Target, a murein hydrolase activator EnvC family protein from Halomonas: GSSRPARQASLPDPGDLPASARRWPWPLDDYRIVRSFGADGRGTLQPMLLATDRGAQAKSVADGEVRFAESMRQLGQVVIVHHADNLQSVYALCERPLVANGDSVSRGTAVCEVGYSNDTERFDLLFDLRHGGKPIDPRRVLR

Starting binder, a nanobody: QVQLQESGGGLVQPGGSLRLSCAASGTNFEYAAMGWYRQAPGKERELVASIFLNTYTDYAESVEGRFTISRDNVKNTLYLQMNSLKPEDTAMYYCRDENSGSWGQGTQVTVSS

Here is the predicted structure of the unmutated complex.
Amino acid sequence: GSSRPARQASLPDPGDLPASARRWPWPLDDYRIVRSFGADGRGTLQPMLLATDRGAQAKSVADGEVRFAESMRQLGQVVIVHHADNLQSVYALCERPLVANGDSVSRGTAVCEVGYSNDTERFDLLFDLRHGGKPIDPRRVLR
Amino acid sequence: QVQLQESGGGLVQPGGSLRLSCAASGTNFEYAAMGWYRQAPGKERELVASIFLNTYTDYAESVEGRFTISRDNVKNTLYLQMNSLKPEDTAMYYCRDENSGSWGQGTQVTVSS
């Protein structure tokens, strides 16, 4: 655990991540970051958005177990993979899951097909990475 | 089987506050998508607020800024903090596990002067 006081809306202490959480592949082969992880103008923490092409499949960033694969209001189809050391990855705005709750996956296993968003007129993947259930900046982990 | 039990309803004056609770069992609460719904007499049941993981929340426009949904994964309990209550908030409030589609029995909220 951290010996520092809790920080309001700031980035986590770099020493808080487990060793397994480094140099993970990006969840898409081809992407453009259209929104970085961070607080918006109202202080609300926003997950990363990755624009991609029709038909793109998001891939698990590490070995794990699927713990959620269902639709969620305003998030489309959502897949959550539980990894080692209490790390979790969230893949949302999907058109459809390619895995089911309870499945084991390896790094690189396709977990969902990215959906089309009428609001942005793009194929955007919402990607959220968590440690102990708390969001972290994926750029600390992804290579 | 999912079981949900609401509590915390009651009679309150306009401008007042209430906190609703929903105790859940028989669900994987950590990854459960949970919601609060309400039904006023003669109206259809409507979504009030939903929460997924601690950070993905959604609110009906009529309650945004006044109500706050939250959850305690240790106690497997969903909450709805209702502030600045108005007579139009009068309804039976229901907890729902969105994954299973299960409903609680409801708790009555009445806002009256």
């Amino acid at each position: 655990g951290s010996s520092r006081p809790a920080r309001q809306a700031s980035l986590p202490d770099p020493g808080d991540l487990p060793a397994s959480a480094r140099r993970w592949p990006w969840p898409l082969d081809d992407y453009r970051i259209v929104r970085s992880f961070g607080a918006d103008g109202r202080g609300t923490l926003q997950p990363m958005l990755l624009a991609t092409d029709r038909g793109a499949q998001a891939k698990s960033v590490a070995d794990g177990e699927v713990r959620f694969a269902e639709s969620m209001r305003q998030l489309g189809q959502v897949v959550i993979v539980h990894h080692a050391d209490n790390l979790q990855s969230v893949y949302a705005l999907c058109e459809r899951p390619l895995v089911a709750n309870g499945d084991s996956v390896s790094r690189g296993t396709a977990v969902c097909e990215v959906g089309y968003s009428n609001d942005t007129e793009r194929f955007d993947l919402l990607f959220d990475l968590r440690h102990g259930g708390k969001p972290i900046d994926p750029r600390r982990v992804l290579r | 089987q999912v079981q949900l039990q609401e509590s915390g309803g009651g009679l309150v004056q306009p401008g007042g506050s209430l906190r609703l609770s929903c105790a859940a069992s028989g669900t994987n609460f950590e990854y459960a998508a949970m919601g609060w719904y309400r039904q006023a007499p003669g109206k259809e049941r409507e979504l009030v607020a939903s929460i997924f993981l601690n950070t993905y929340t959604d609110y009906a426009e009529s309650v945004e800024g006044r109500f706050t949904i939250s959850r305690d994964n240790v106690k497997n309990t969903l909450y709805l903090q209702m502030n600045s209550l108005k007579p139009e908030d009068t309804a039976m409030y229901y907890c729902r596990d969105e994954n299973s589609g299960s409903w609680g029995q409801g708790t009555q909220v009445t806002v009256s002067s």

The target site combines strands, bearing hydrophobic F68, M72, L75, I80 and L126 alongside polar H82, D128 and R130, with loops bearing P47, R73 and Q74. Numbering is sequential along each chain and follows no antibody scheme. All structures and binding outcomes here are computed, not measured. Each trial modifies the incumbent, the best design so far.

## Trial 1

Q: Would F52Y, L53F and Y56H, in the binder's CDR2 loop, likely compromise its hold?

A: Yes, likely severely. In the incumbent, F52 lies against target F68, M72, V78 and I80, and L53 against I80 and R130. Binder Y56 rests on target P47, L75 and L126 and hydrogen bonds to D128. The variant cannot be placed reliably, and no single substitution can be blamed.

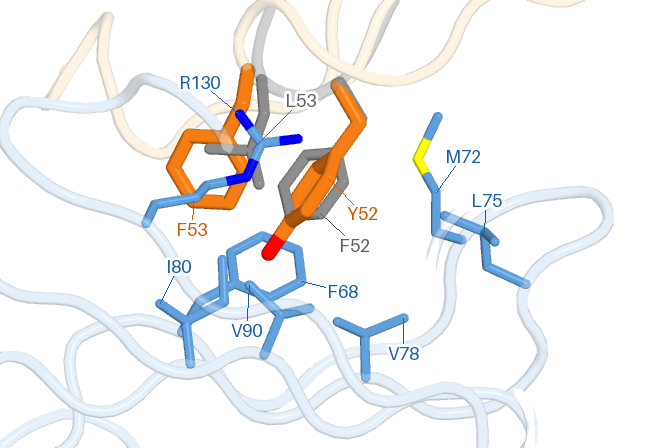
F52Y and L53F overlaid on the earlier pose near target F68, I80 and R130, with old side chains gray, new ones orange and target residues blue. These views use one predicted model apiece and draw its polar contacts as dashes; the discussion ignores those that don't recur across predictions.

## Trial 2

Q: Is the CDR2 pair I51L and Y56S predicted to raise, lower or preserve binding?

A: To lower it sharply. Binder I51 has no steady target contact, so the likelier cause is the loss of Y56's ring and reach, though there is no dependable pose to confirm this.

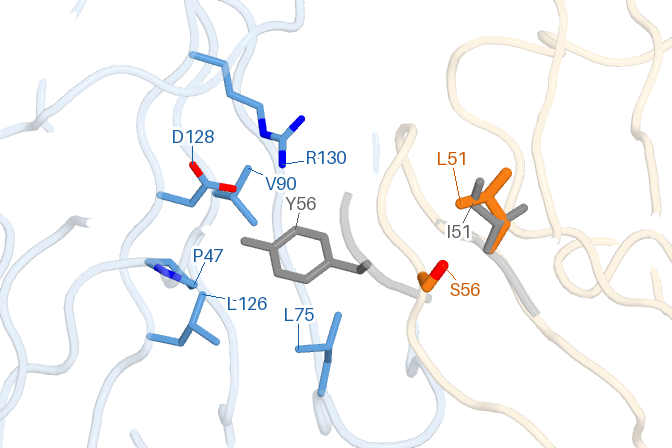
Y56S and I51L overlaid on the earlier pose near target P47, L75 and D128.

## Trial 3

Q: Do Y31F in CDR1 and Y56E make this a better binder?

A: No, a far worse one in the prediction, with no trustworthy pose. Phenylalanine lacks the hydroxyl that could link binder Y31 to target H82, and glutamate at 56 would face acidic target D128. Either could hurt.

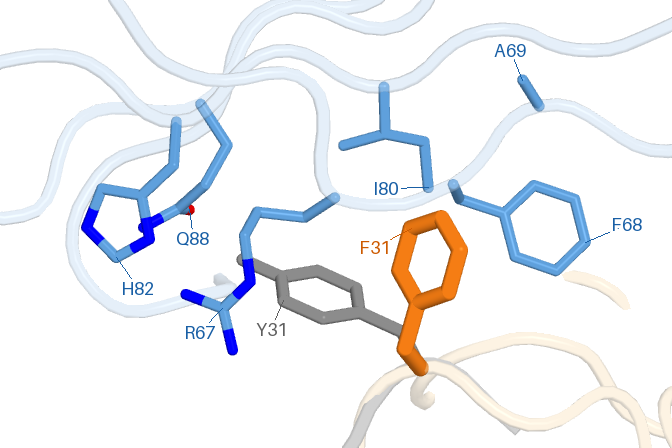
Y31F overlaid on the earlier pose near target R67, I80 and H82.

## Trial 4

Q: Is the CDR1 variant A33E expected to keep, gain or lose binding?

A: Likely to gain binding, and it becomes the incumbent. Alanine touches only target M72. Glutamate also reaches Q74 and hydrogen bonds to the backbone of R73 and Q74, plausibly anchoring that target loop. The pose shifts: binder E64 gains a salt bridge to target R42, while binder F52 leaves target F68 and M72.

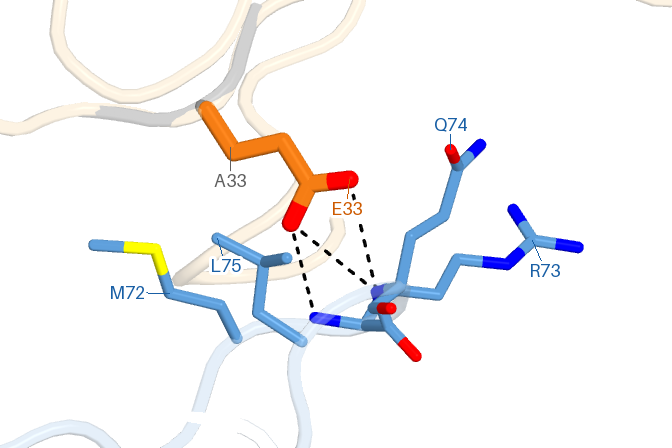
A33E in the new pose, beside target M72, R73 and Q74.

## Trial 5

Q: Would Y56N likely weaken the binder's hold?

A: Yes, likely by a lot. Binder Y56 now contacts target L45, Q46, P47 and P135, still hydrogen bonding to D128. The variant's pose is uncertain, but this lone substitution suggests that a short polar group cannot replace the tyrosine.

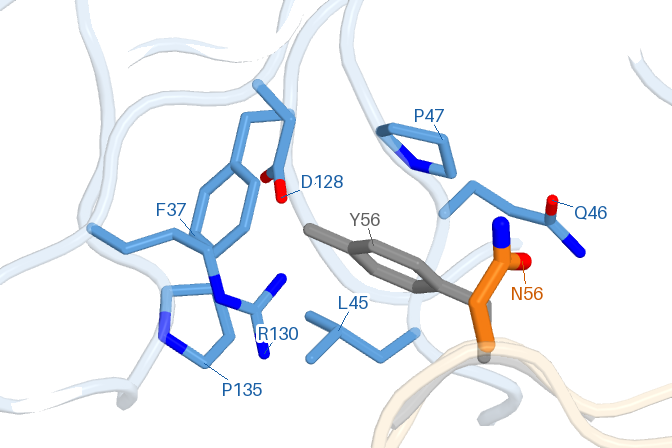
Y56N overlaid on the earlier pose near target L45, P47 and D128.

## Trial 6

Q: Do F52W and L53Y, with N99Y in CDR3, raise, lower or preserve predicted binding?

A: They lower it greatly. In the incumbent, F52 meets target L75, L53 meets target V90 and R130, and N99 only grazes the surface. Three larger side chains may crowd the interface, although no reliable pose emerges to show it.

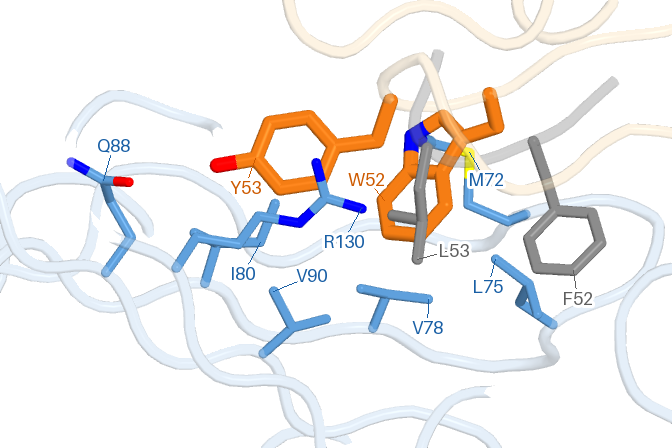
L53Y and F52W near target L75, V90 and R130.

## Trial 7

Q: Do N28I, D58Y and N99S, one in each CDR, make a better binder?

A: Yes, by prediction, and all three carry forward. Binder positions 28 and 99 give up faint contacts, while Y58 brushes target Q74. The pose shifts again, giving binder E33 a salt bridge to target R73 and setting framework L47 against that arginine. This rearrangement may explain the gain, but no one substitution can take the credit.

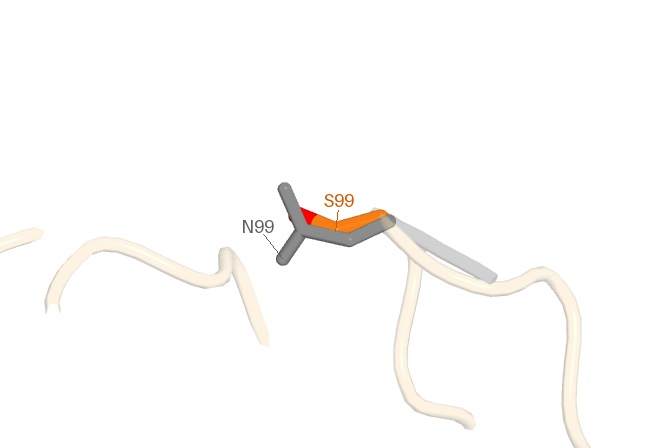
N99S in the new pose, with no target residue close enough to draw.

## Trial 8

Q: Should we expect Y31H to keep, gain or lose binding?

A: Likely to keep it about level, so the incumbent stays. Like tyrosine, histidine lies against target F68 and I80 and hydrogen bonds to H82, suggesting that either polar ring suits this spot.

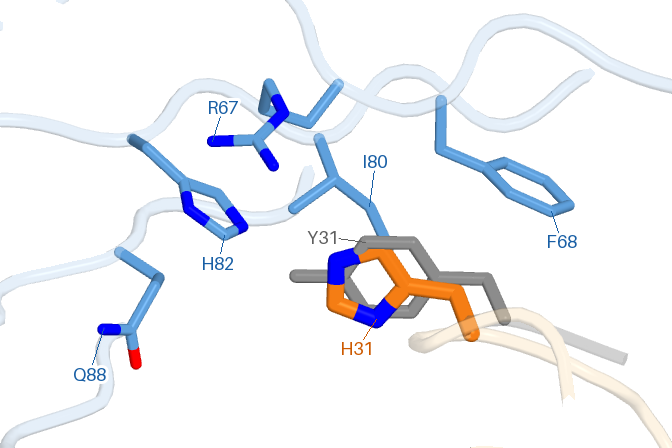
Y31H beside target F68, I80 and H82.

## Trial 9

Q: Would Y56K with Y58W likely compromise the hold?

A: Yes, likely badly, and the variant finds no convincing pose. Lysine could in principle pair with target D128, but lacks a flat ring to lay against P47, L75 and L126. The bulkier tryptophan near target Q74 may also contribute.

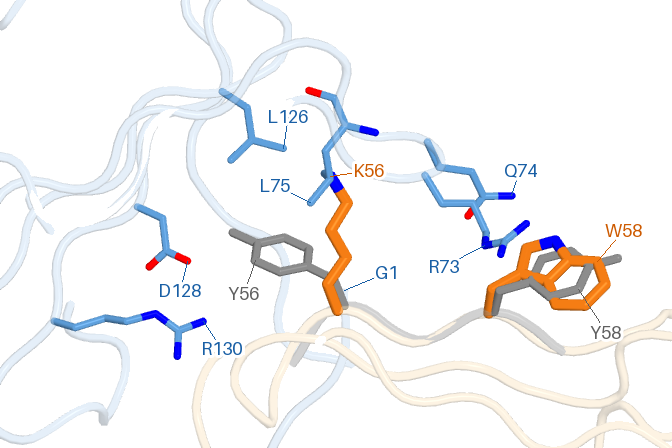
Y56K and Y58W overlaid on the earlier pose near target Q74, L75 and D128.

## Trial 10

Q: Do A32S in CDR1 and E98D in CDR3 raise, lower or preserve modelled binding?

A: They raise it, and both join the incumbent. Binder position 32 has no steady target contact before or after, and either acid at 98 forms a salt bridge with target R73. The contacts do not explain the gain.

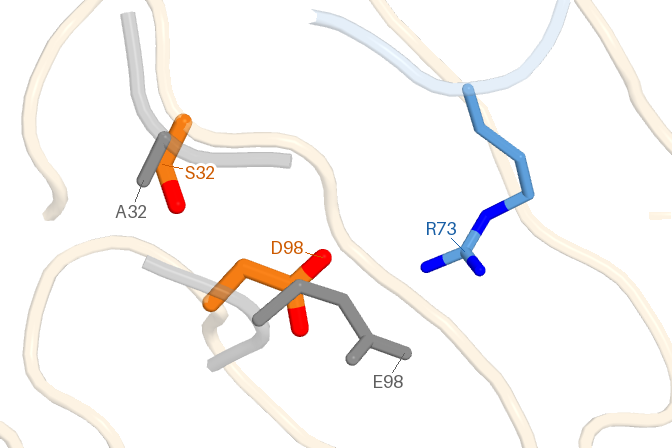
E98D and A32S with target R73.

## Trial 11

Q: Do the aromatic swaps Y31F, Y56W and Y58F improve the binder?

A: No, it is predicted to be much worse. Binder F31 loses the hydrogen bond to target H82. Binder W56 still bonds to target D128 but leaves L75 and L126, while binder F58 trades target R73 for L75. The pose shifts, and binder E33 loses its salt bridge. Keeping rings at these positions appears insufficient.

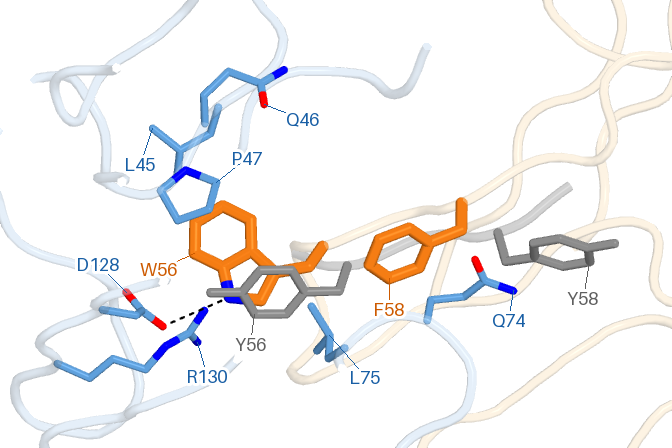
Y56W and Y58F near target P47, Q74, L75 and D128.

## Trial 12

Q: Is a variant with Y31L, Y56M and Y58I expected to keep, gain or lose binding?

A: Likely to lose a great deal. Its placement is unresolved, but these hydrophobic replacements remove three rings and probably the hydrogen bonds to target H82 and D128.

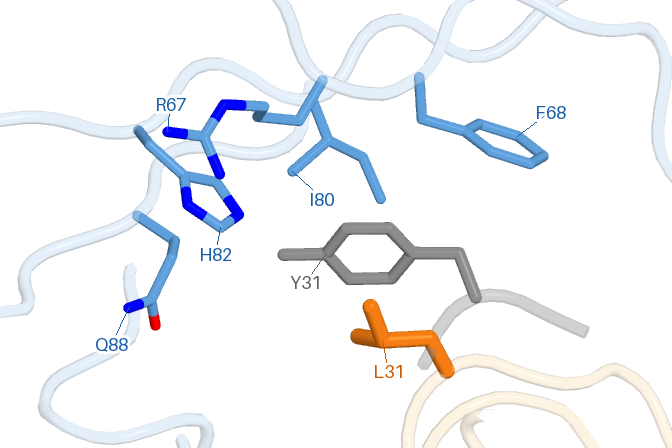
Y31L overlaid on the earlier pose near target F68, I80 and H82.

## Trial 13

Q: Would Y56L alone likely loosen the hold?

A: Yes, likely drastically. Leucine retains target P47 but loses L75, L126 and the D128 hydrogen bond. The binder shifts and also sheds contacts with target H82 and R73, suggesting that Y56 helps position the whole interface.

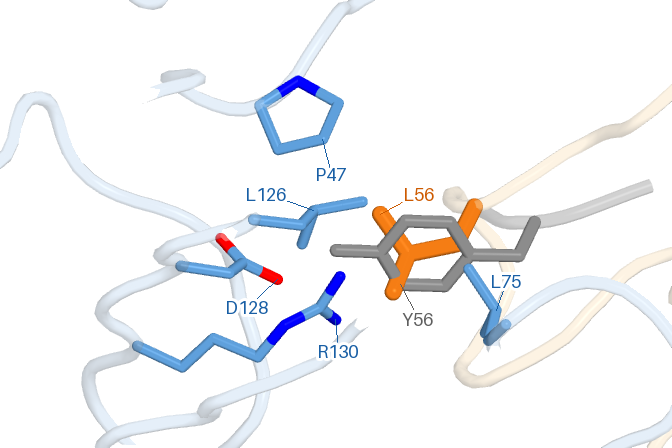
Y56L near target P47, L75, L126 and D128.

## Trial 14

Q: Do F29M in CDR1, F52I and Y56I raise, lower or preserve computed binding?

A: They lower it steeply. Binder position 29 loses target F68, position 52 keeps only M72, and position 56 keeps only L75. The rings probably cover this hydrophobic surface better than their replacements, though their separate shares are unknown.

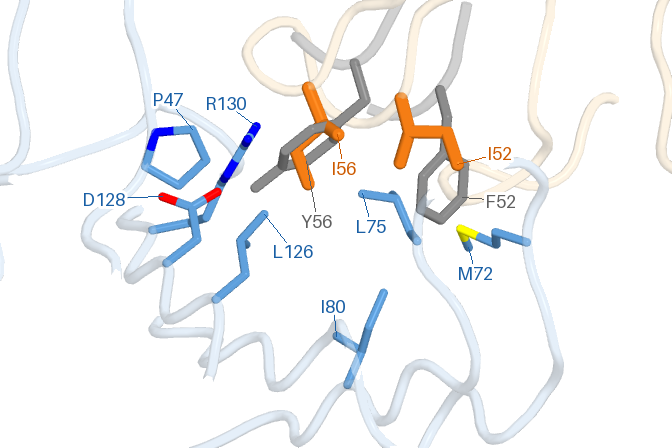
Y56I and F52I near target M72, L75 and D128.

## Trial 15

Q: Do S32A, N54G in CDR2 and Y58D make a better binder?

A: No, a worse one as modelled. Binder positions 32 and 54 make no steady target contact. The incumbent's Y58 lies against target R73 and Q74, whereas aspartate hydrogen bonds to Q74 but loses R73. That lost packing may matter, as may indirect effects on the binder's loops.

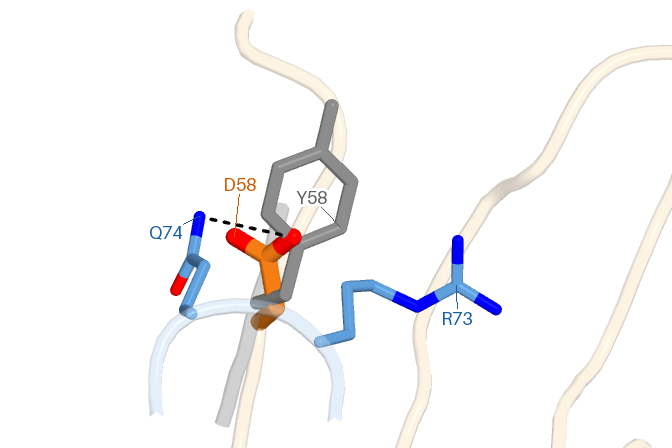
Y58D beside target R73 and Q74.

## Trial 16

Q: Is the CDR2 pair T55V and Y58N expected to keep, gain or lose binding?

A: Likely to lose it heavily. Valine resembles threonine in shape but lacks a hydroxyl for the hydrogen bond to target R130, and asparagine removes the ring beside target R73 and Q74. With two substitutions and no credible pose, the cause stays open.

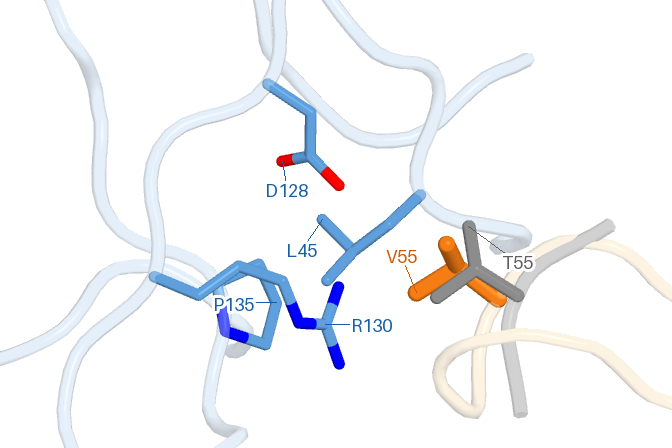
T55V overlaid on the earlier pose near target D128, R130 and P135.

## What the target wants

The best design comes from trial 10. It carries N28I, A32S, A33E, D58Y, E98D and N99S, and is predicted to bind far better than the start, with a confidently modelled interface.

Final sequence: QVQLQESGGGLVQPGGSLRLSCAASGTIFEYSEMGWYRQAPGKERELVASIFLNTYTYYAESVEGRFTISRDNVKNTLYLQMNSLKPEDTAMYYCRDDSSGSWGQGTQVTVSS

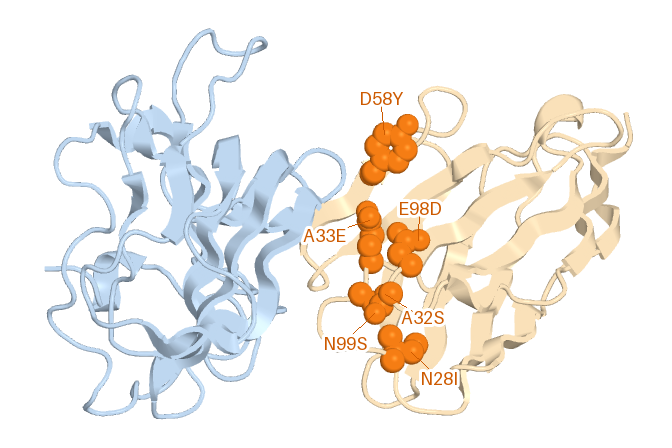
The final complex, with the target pale blue, the binder pale orange and side chains that differ from the start as orange spheres.

The predictions favor tyrosine at binder position 56, combining packing against target P47, L75 and L126 with a hydrogen bond to D128. Every variant replacing it fares far worse, including two single substitutions. They also favor acids around target R73: binder E33, the only individually isolated gain, and D98. At binder position 31, tyrosine or histidine supplies a ring that can hydrogen bond to target H82.

Evidence from combined substitutions is less specific. It supports keeping binder F29, F52 and L53 over the target's hydrophobic F68, M72, L75 and I80, binder T55 bonded to target R130, and binder Y58 against target R73 and Q74. The predictions discourage enlarging several interface side chains at once, trading contacting rings for aliphatic chains, and stripping the hydroxyls that face polar partners.